# Antibody variants against dihydroneopterin aldolase

The target is dihydroneopterin aldolase from Helicobacter: MKMCILIKDLNFEAIIGILPEERQKPQKINISAKIKYRYKDSKDYLDYAKVANTIMECVQTKQYGLLEEALNDIAATCFKTFKKIKTLTLYIEKPDILQHCKVGMRAKFRRKNNGFTFMFAISRD

The starting antibody Fv has a heavy chain (HC) and a light chain (LC), each numbered sequentially: VH: EVQLVQSGAEVKKPGESLKISCKGSGYTFSKYWIAWVRQMPGKGLEWMGMILPYLGKIRYSPSFQGQVTISADKSITTAYLQWSSLKASDTAMYYCARDDYKYTSSLDYWGQGTLVTVSS VL: DIVMTQTPLSSPVTLGQPASISCRSSQSLLSYKNNHFLSWLQQRPGQPPRLLIYKASNRFSGVPDRFSGSGAGTDFTLKISRVEAEDVGVYYCMQSFQIPLTFGGGTKVEIK

Folding the sequences together gives this model.
Amino acid sequence: MKMCILIKDLNFEAIIGILPEERQKPQKINISAKIKYRYKDSKDYLDYAKVANTIMECVQTKQYGLLEEALNDIAATCFKTFKKIKTLTLYIEKPDILQHCKVGMRAKFRRKNNGFTFMFAISRD
Amino acid sequence: EVQLVQSGAEVKKPGESLKISCKGSGYTFSKYWIAWVRQMPGKGLEWMGMILPYLGKIRYSPSFQGQVTISADKSITTAYLQWSSLKASDTAMYYCARDDYKYTSSLDYWGQGTLVTVSS
Amino acid sequence: DIVMTQTPLSSPVTLGQPASISCRSSQSLLSYKNNHFLSWLQQRPGQPPRLLIYKASNRFSGVPDRFSGSGAGTDFTLKISRVEAEDVGVYYCMQSFQIPLTFGGGTKVEIK
Repeated sequence: MKMCILIKDLNFEAIIGILPEERQKPQKINISAKIKYRYKDSKDYLDYAKVANTIMECVQTKQYGLLEEALNDIAATCFKTFKKIKTLTLYIEKPDILQHCKVGMRAKFRRKNNGFTFMFAISRD
Repeated sequence: EVQLVQSGAEVKKPGESLKISCKGSGYTFSKYWIAWVRQMPGKGLEWMGMILPYLGKIRYSPSFQGQVTISADKSITTAYLQWSSLKASDTAMYYCARDDYKYTSSLDYWGQGTLVTVSS
Repeated sequence: DIVMTQTPLSSPVTLGQPASISCRSSQSLLSYKNNHFLSWLQQRPGQPPRLLIYKASNRFSGVPDRFSGSGAGTDFTLKISRVEAEDVGVYYCMQSFQIPLTFGGGTKVEIK
């Protein structure tokens, strides 16, 4: 049986981006995740709080530049840390970087033999 | 393996236009800022500005805003610095350098320089 | 603009002896999580600059361990523990804390 966890609107501050002003101090980040995982019985669960904390700590410690860099590394970390994850869809947003719109990127990843495969990305703005 | 190779020396007269180039290799060119740095004869270093080819983002030093144009062509991994009308005071060595914002937050690799001489 | 002030302007040194170069910034270069956006560059005669030290104290790849950087806030030092002939040139500090990026005036190291 396959189960799905939804992490919506994980909000925190981190150093992320390639602009000079983005490197000096943290900015607000919004991340959402859709996680498909293998489930066999009631003891075979995936702890969504641990997944959320892993995502937040990864972004806060790595100080990513480009959003695609962040998405790829978050996915790699999640697949390494949580062996049950089969598919991971991530959306990361920088809500305050532009006056007139929010900038974000979405990507979907699927586990394969010794890693994961990037399935698609939709970059808005 | 990272290399920045600049175009050759130029001898020009005041009022002429000029475009010099910096070709990057050995890394993902479009994903790093490329800076231009001027060194006037016998003087120190001056940051002129930088471009991130992936986004087409450009930042100029206030001292050079409106004086030069920075551009890039991702398809041939090349950055450019250009003047519409050269002055004798533009005589200098011009370097390109890569900004590794992720690791060093510094200008980590430099081109060999392009000497521009502007005289009547 | 952040003003970078280097001293001395010239540092004649006997081969095998240490050299010390000072750099002062007009404001702190300390950013989030204790990173100092201060670099040291070397320009040998007739050559382009090359990166020696980044983030105040980290040696760049291929830089000999006789080069070391230290300091915090507004005051930074580059040390060469044993000057060799190939160390002759001009040394610049550079801040990458904010744009415009700015450089010190340079320190010429030469063998006396």

Every structure and binding outcome here comes from prediction, and none has been measured.

## Round 1

What is the expected effect of HC L52G on affinity?

A large predicted decrease relative to the parent, meaning the best design so far. HC L52, in CDR-H2, rests against target I18. Glycine has no side chain to cover that hydrophobic residue, which probably explains the loss, although the variant cannot be placed reliably on the target. The starting design remains the parent.

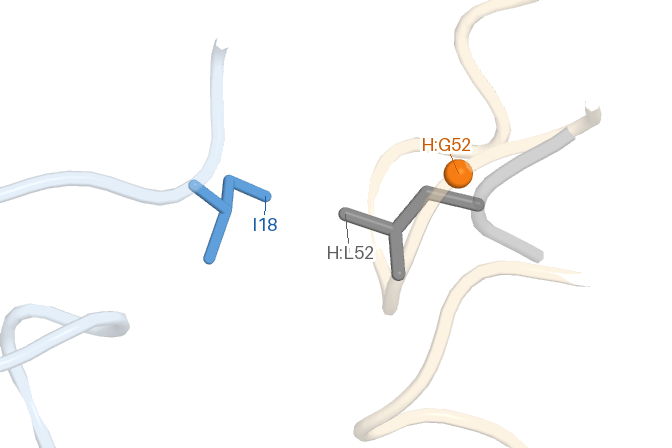
HC L52G is laid onto the parent's pose near target I18, with the old side chain gray, the new residue orange and the target blue. Dashes in these pictures mark polar contacts in a single prediction; the description keeps to bonds found in a majority of the models.

## Round 2

Would HC K102Y tighten or loosen the grip on the target?

It is predicted to loosen it greatly. HC K102, in CDR-H3, lies against target E69 and forms a salt bridge with it. The variant has no trustworthy pose, but tyrosine cannot supply a positive charge, so the missing ion pair is a likely cause. The lysine stays.

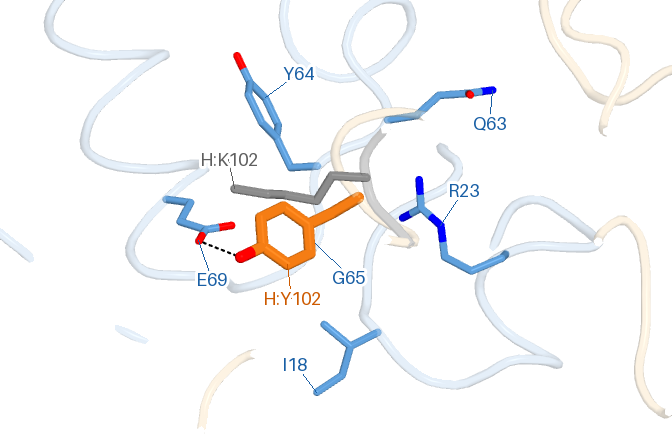
HC K102Y is shown with target residues including Y64, G65 and E69.

## Round 3

Would you expect LC Y32H + LC N35F to destabilise the complex?

Yes, the modelled complex is less stable. Both positions are in CDR-L1, where the parent's LC Y32 leans on target I15 and P26 and LC N35 only grazes target Q63. The variant's placement is uncertain, and the effect of the smaller, more polar histidine cannot be separated from that of the bulky phenylalanine. Neither is kept.

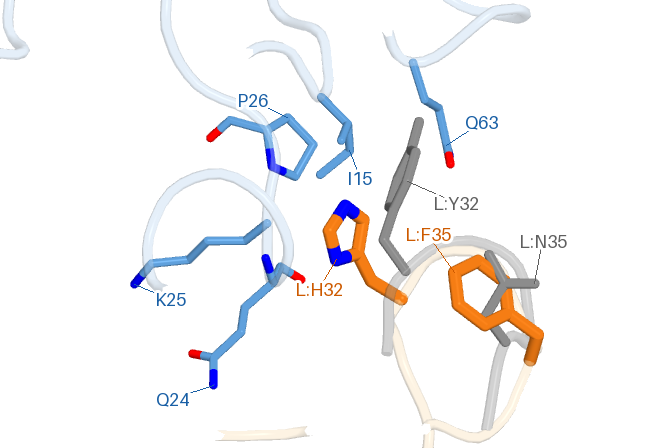
LC Y32H + LC N35F is laid onto the parent's pose beside target I15, P26 and Q63.

## Round 4

Before HC Y101H + LC F97Y goes on an order sheet, is it likely to hurt binding?

Yes, predicted binding suffers. HC Y101, in CDR-H3, covers target I18 and G65, while LC F97, in CDR-L3, meets target Q24 through packing and a backbone hydrogen bond. Histidine offers less hydrophobic surface, and tyrosine adds a hydroxyl to accommodate. Either could matter, and there is no dependable pose to decide between them. The parent stands.

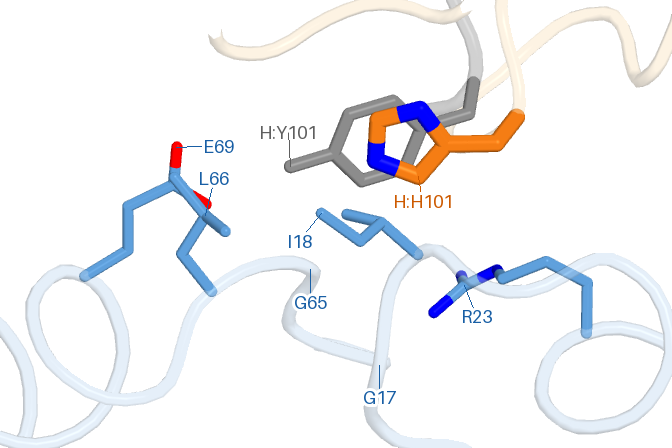
HC Y101H is shown among target residues including I18, R23 and G65.

## Round 5

Is binding weaker or stronger with HC K102V + LC Y32A?

Much weaker, by prediction. Valine cannot form the salt bridge from HC K102 to target E69, and alanine lacks the ring that LC Y32 sets against target I15 and P26. No clear binding pose emerges. Round 2 suggests that losing the lysine could be enough, so the cost of the alanine is unknown. Both changes are dropped.

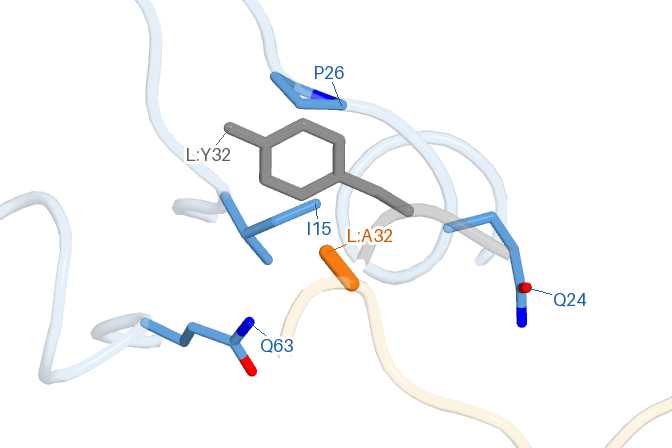
LC Y32A is shown with target I15, Q24, P26 and Q63.

## Round 6

Is it true that the LC S31A variant and the parent bind about equally?

No, the variant is predicted to bind better. LC S31, in CDR-L1, hardly reaches target Q24, whereas alanine settles against it. Elsewhere, LC F37 gains contact with target Q24, and HC L55 with target L66. Removing the hydroxyl may let the loop sit closer without burying a polar group. This variant becomes the parent.

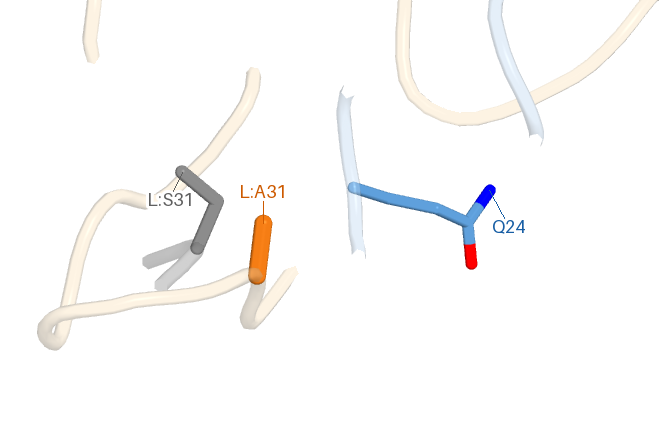
LC S31A is shown beside target Q24.

## Round 7

What affinity change is expected from HC R59S + LC F97Q?

A large computed decrease. HC R59, in CDR-H2, forms a salt bridge with target E21 that a short, neutral serine cannot reproduce. Glutamine replaces the ring of LC F97, which lies against target Q24, with a flexible polar group. The variant has no reliable pose, and the loss cannot be assigned to one change. The parent is retained.

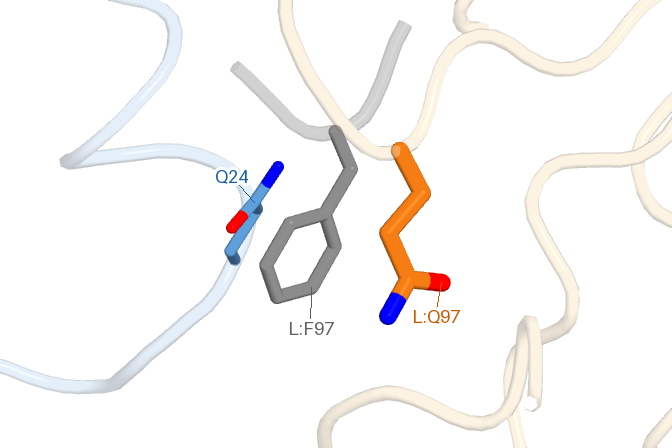
LC F97Q is shown beside target Q24.

## Round 8

Would HC K31H + HC L52F tighten or loosen the hold on the target?

Tighten it, the prediction says. HC F52 keeps the leucine's contact with target I18 and also reaches target L66. In CDR-H1, HC H31 only brushes target L66, where the lysine packs in the parent, and elsewhere HC K102 gains contact with target Y64. A larger ring spanning both hydrophobic residues is a plausible explanation, though neither change is tested alone. Both are carried forward.

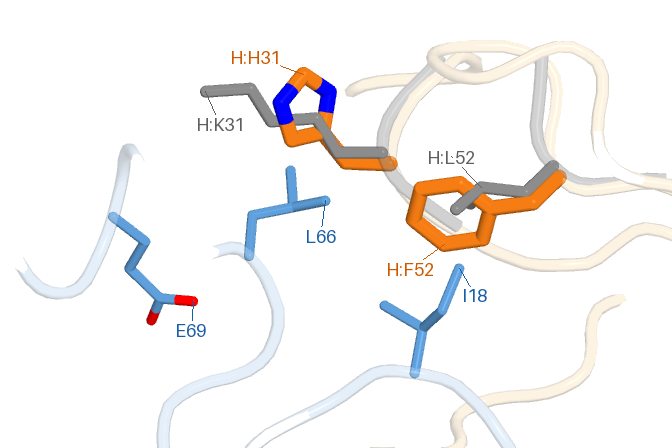
HC L52F + HC K31H is shown with target I18, L66 and E69.

## Round 9

Would you expect HC L55T + LC F97V to make the complex less stable?

No, predicted stability stays about the same. In CDR-H2, HC L55 presses on target L66, while threonine only skims target I18 and L66. LC V97 still lies against target Q24, but the backbone hydrogen bond disappears, as does the contact from LC F37 to that glutamine. The thinner contacts do not explain the even result, though they suggest some tolerance here. The parent stays.

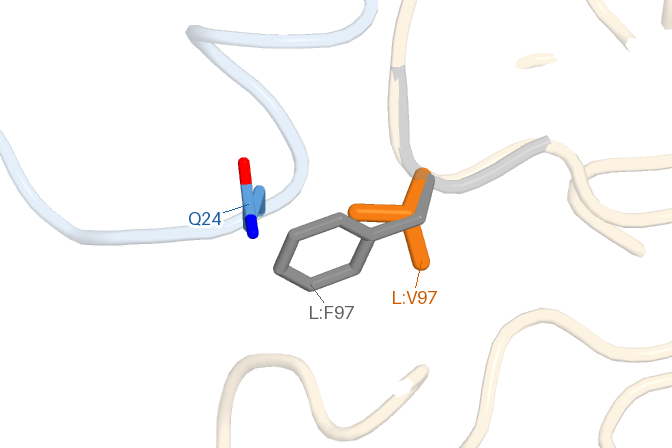
LC F97V is shown next to target Q24.

## Round 10

If you were to order HC W33Y + LC Y32W, should you expect binding to suffer?

Yes, predicted binding suffers badly. HC W33, in CDR-H1, hydrogen bonds to the backbone of target I18 and packs against target I18 and L19. LC Y32 contacts target I15 and P26 and shares a backbone-to-backbone hydrogen bond with target Q24. Both replacements are aromatic, but tyrosine may miss the tryptophan's hydrogen bond, and tryptophan may crowd CDR-L1. Without a credible pose, these remain guesses. Neither change is kept.

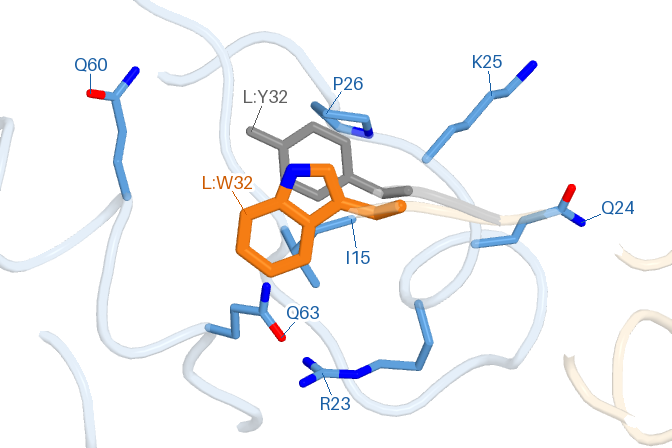
LC Y32W is laid onto the parent's pose near target I15, Q24 and P26.

## Round 11

Does HC H31L + LC Y32E give a weaker or a stronger binder?

Neither, as predicted binding is about level. Leucine at HC 31 makes the same glancing contact with target L66 as histidine. LC E32 preserves the tyrosine's packing with target I15 and P26 and its backbone hydrogen bond with target Q24. That bond needs no particular side chain, which may be why the ring is dispensable in this pairing. The parent is unchanged.

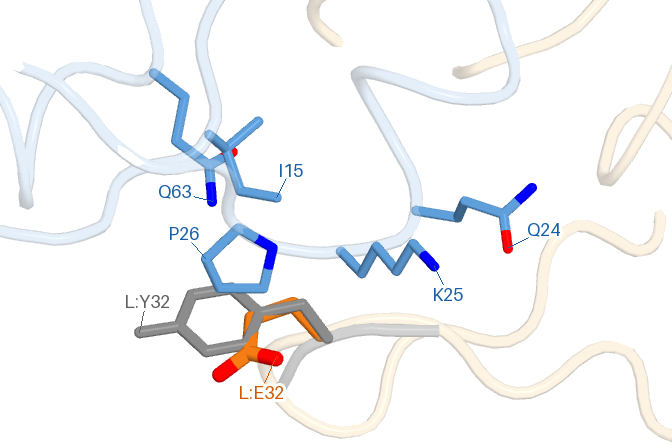
LC Y32E is shown with target residues including I15, Q24 and P26.

## Round 12

The LC S96N variant and the parent should bind about equally: true or false?

True, according to the prediction. This CDR-L3 position lies at the fringe of target P20 with either serine or asparagine, so it probably contributes little. HC K102 loses its contact with target Y64 at no evident cost. The serine is retained.

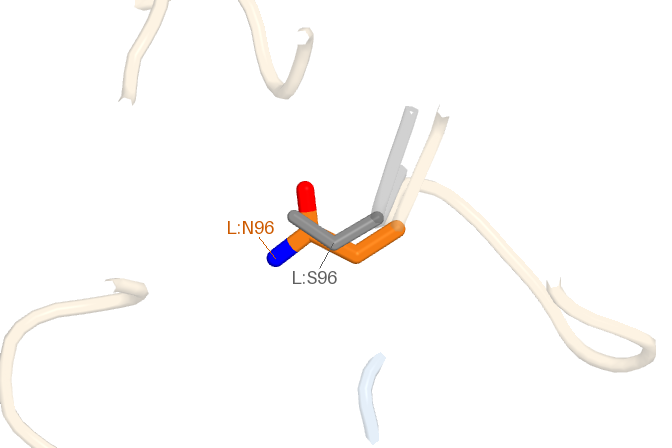
LC S96N is shown with no target residue close enough to draw.

## Round 13

How is affinity expected to change with HC Y101M?

It is predicted to decrease. In the parent, HC Y101 packs against target I18, R23 and G65. Methionine instead touches target P20 and makes a backbone hydrogen bond to target R23. A narrow, flexible chain seems a poor substitute for the broad ring at this site, even with new contacts of its own. The tyrosine stays.

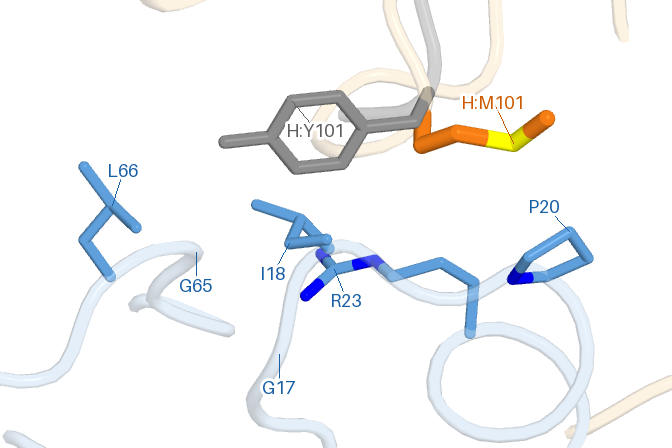
HC Y101M is shown with target residues including I18, P20, R23 and G65.

## Round 14

Would HC Y103E + LC L101F tighten or loosen the grip?

The modelled grip tightens. In CDR-L3, LC L101 has no consistent target contact, but phenylalanine reaches target P20, and aromatic rings often stack well on proline. HC 103, in CDR-H3, makes no lasting contact as either tyrosine or glutamate. The new packing is the visible explanation, though an indirect effect of the glutamate cannot be excluded. Both changes pass into the new parent.

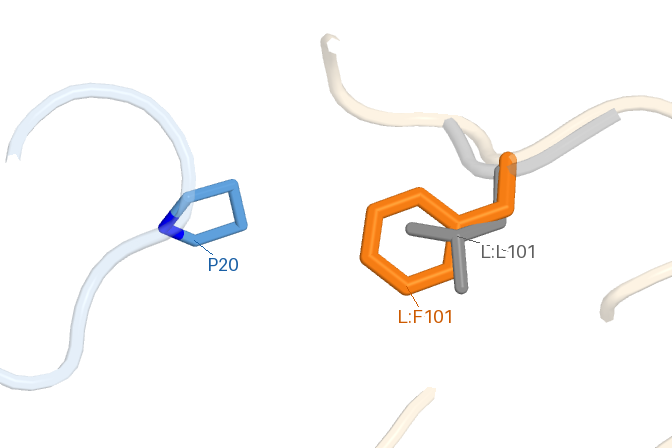
LC L101F is shown beside target P20.

## Round 15

Is HC Y101E + LC Y32F likely to destabilise the complex?

Yes, computed stability falls sharply. HC E101 keeps contact with target R23 but loses target I18 and G65. LC F32 retains the tyrosine's contacts with target I15, Q24 and P26, and HC L55 gains one with target I18. Together with round 13, this points toward HC 101, where a carboxylate would suit the nonpolar surface poorly, although the pair does not isolate it. Both changes are discarded.

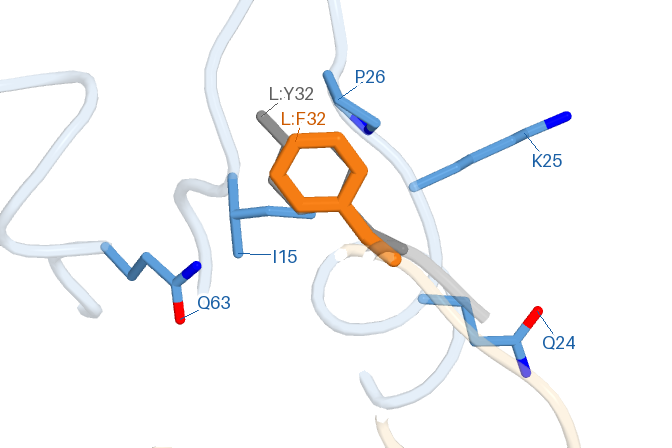
LC Y32F is shown with target residues including I15, Q24 and P26.

## Round 16

Before anyone orders HC W33M + HC K57Y, is it expected to harm binding?

Yes, predicted binding is worse. HC M33 still touches target I18 but loses the tryptophan's hydrogen bond to that residue's backbone and its packing with target L19. HC 57, in CDR-H2, contacts target L19 as either lysine or tyrosine. Elsewhere, HC M50 and LC F101 lose target P20, and HC Y101 loses target R23. The tryptophan may help seat this whole stretch, though HC K57Y could share the blame. The parent stands.

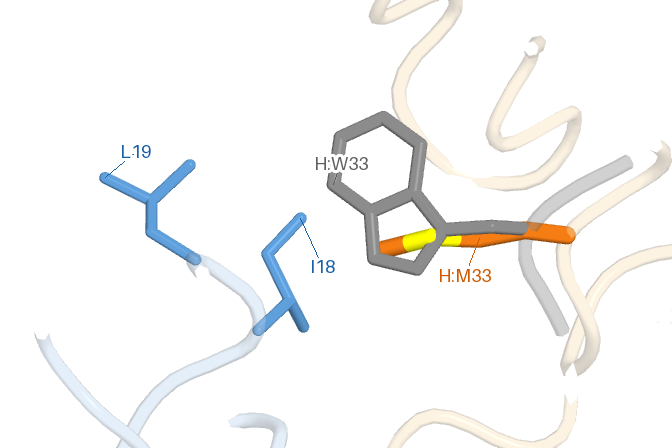
HC W33M is shown with target I18 and L19.

## Round 17

Is the binder weaker or stronger with HC L55T + LC S96N?

Neither, since predicted binding is about the same. Threonine trades the packing of HC L55 on target L66 for faint contact with target I18 and L66. LC N96 loses the serine's marginal touch on target P20, and HC Y54 stops packing against target E68. As in rounds 9 and 12, these changes appear to be tolerated, but they are not carried forward.

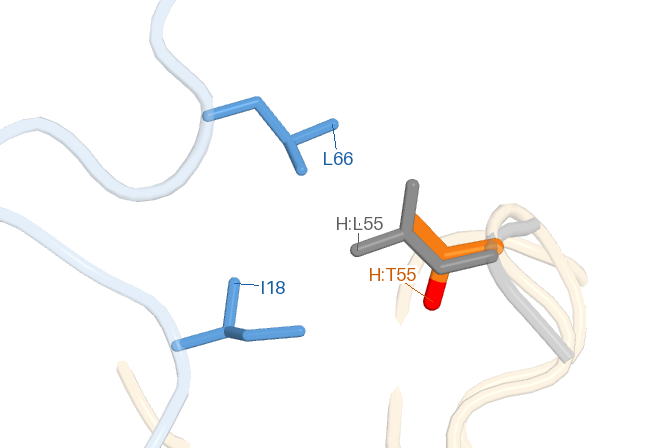
HC L55T is shown with target I18 and L66.

## The best design

The best design is the round 14 variant, which differs from the start by HC K31H + HC L52F + HC Y103E + LC S31A + LC L101F. It is predicted to bind far better than the start, and its interface is modelled with moderate confidence.

Its sequence is: VH: EVQLVQSGAEVKKPGESLKISCKGSGYTFSHYWIAWVRQMPGKGLEWMGMIFPYLGKIRYSPSFQGQVTISADKSITTAYLQWSSLKASDTAMYYCARDDYKETSSLDYWGQGTLVTVSS VL: DIVMTQTPLSSPVTLGQPASISCRSSQSLLAYKNNHFLSWLQQRPGQPPRLLIYKASNRFSGVPDRFSGSGAGTDFTLKISRVEAEDVGVYYCMQSFQIPFTFGGGTKVEIK

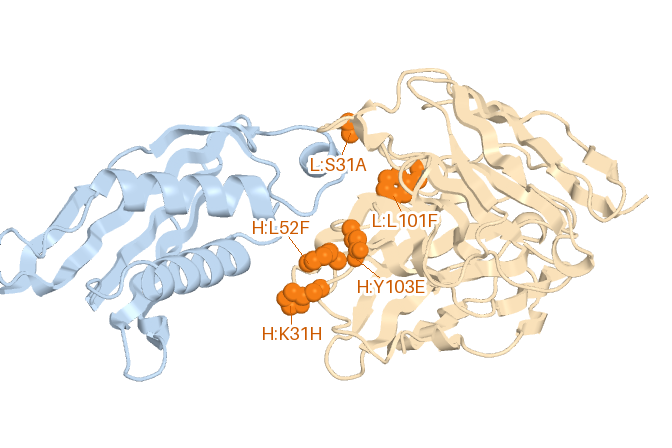
The whole final complex is shown with the target pale blue, the binder pale orange and the side chains that differ from the start as orange spheres.

## What this target wants from a binder

The predictions favor broad hydrophobic side chains around target I18, L19 and L66. HC W33, HC F52 and HC Y101 supply that cover, with the tryptophan also hydrogen bonding to the target backbone. They also favor a positive charge at HC 102, opposite target E69. HC Y54 adds packing on target L66 and E68 and a hydrogen bond to the latter, though no round changes it.

On the light chain, the predictions favor a small nonpolar alanine at LC 31, against target Q24. Phenylalanine at LC 101, tested only alongside HC Y103E, joins LC I99 and HC M50 around target P20. HC 31, HC 55 and LC 96 appear more forgiving. LC 32 accepts glutamate and LC 97 accepts valine in the pairings tried, but their other replacements all occur in variants predicted to bind worse.

The predictions argue most directly against removing the side chain at HC 52, giving up the charge at HC 102 and replacing the tyrosine at HC 101. Paired changes also suggest caution about replacing HC W33 or HC R59, although the arginine's salt bridge with target E21 is not among the final design's modelled contacts.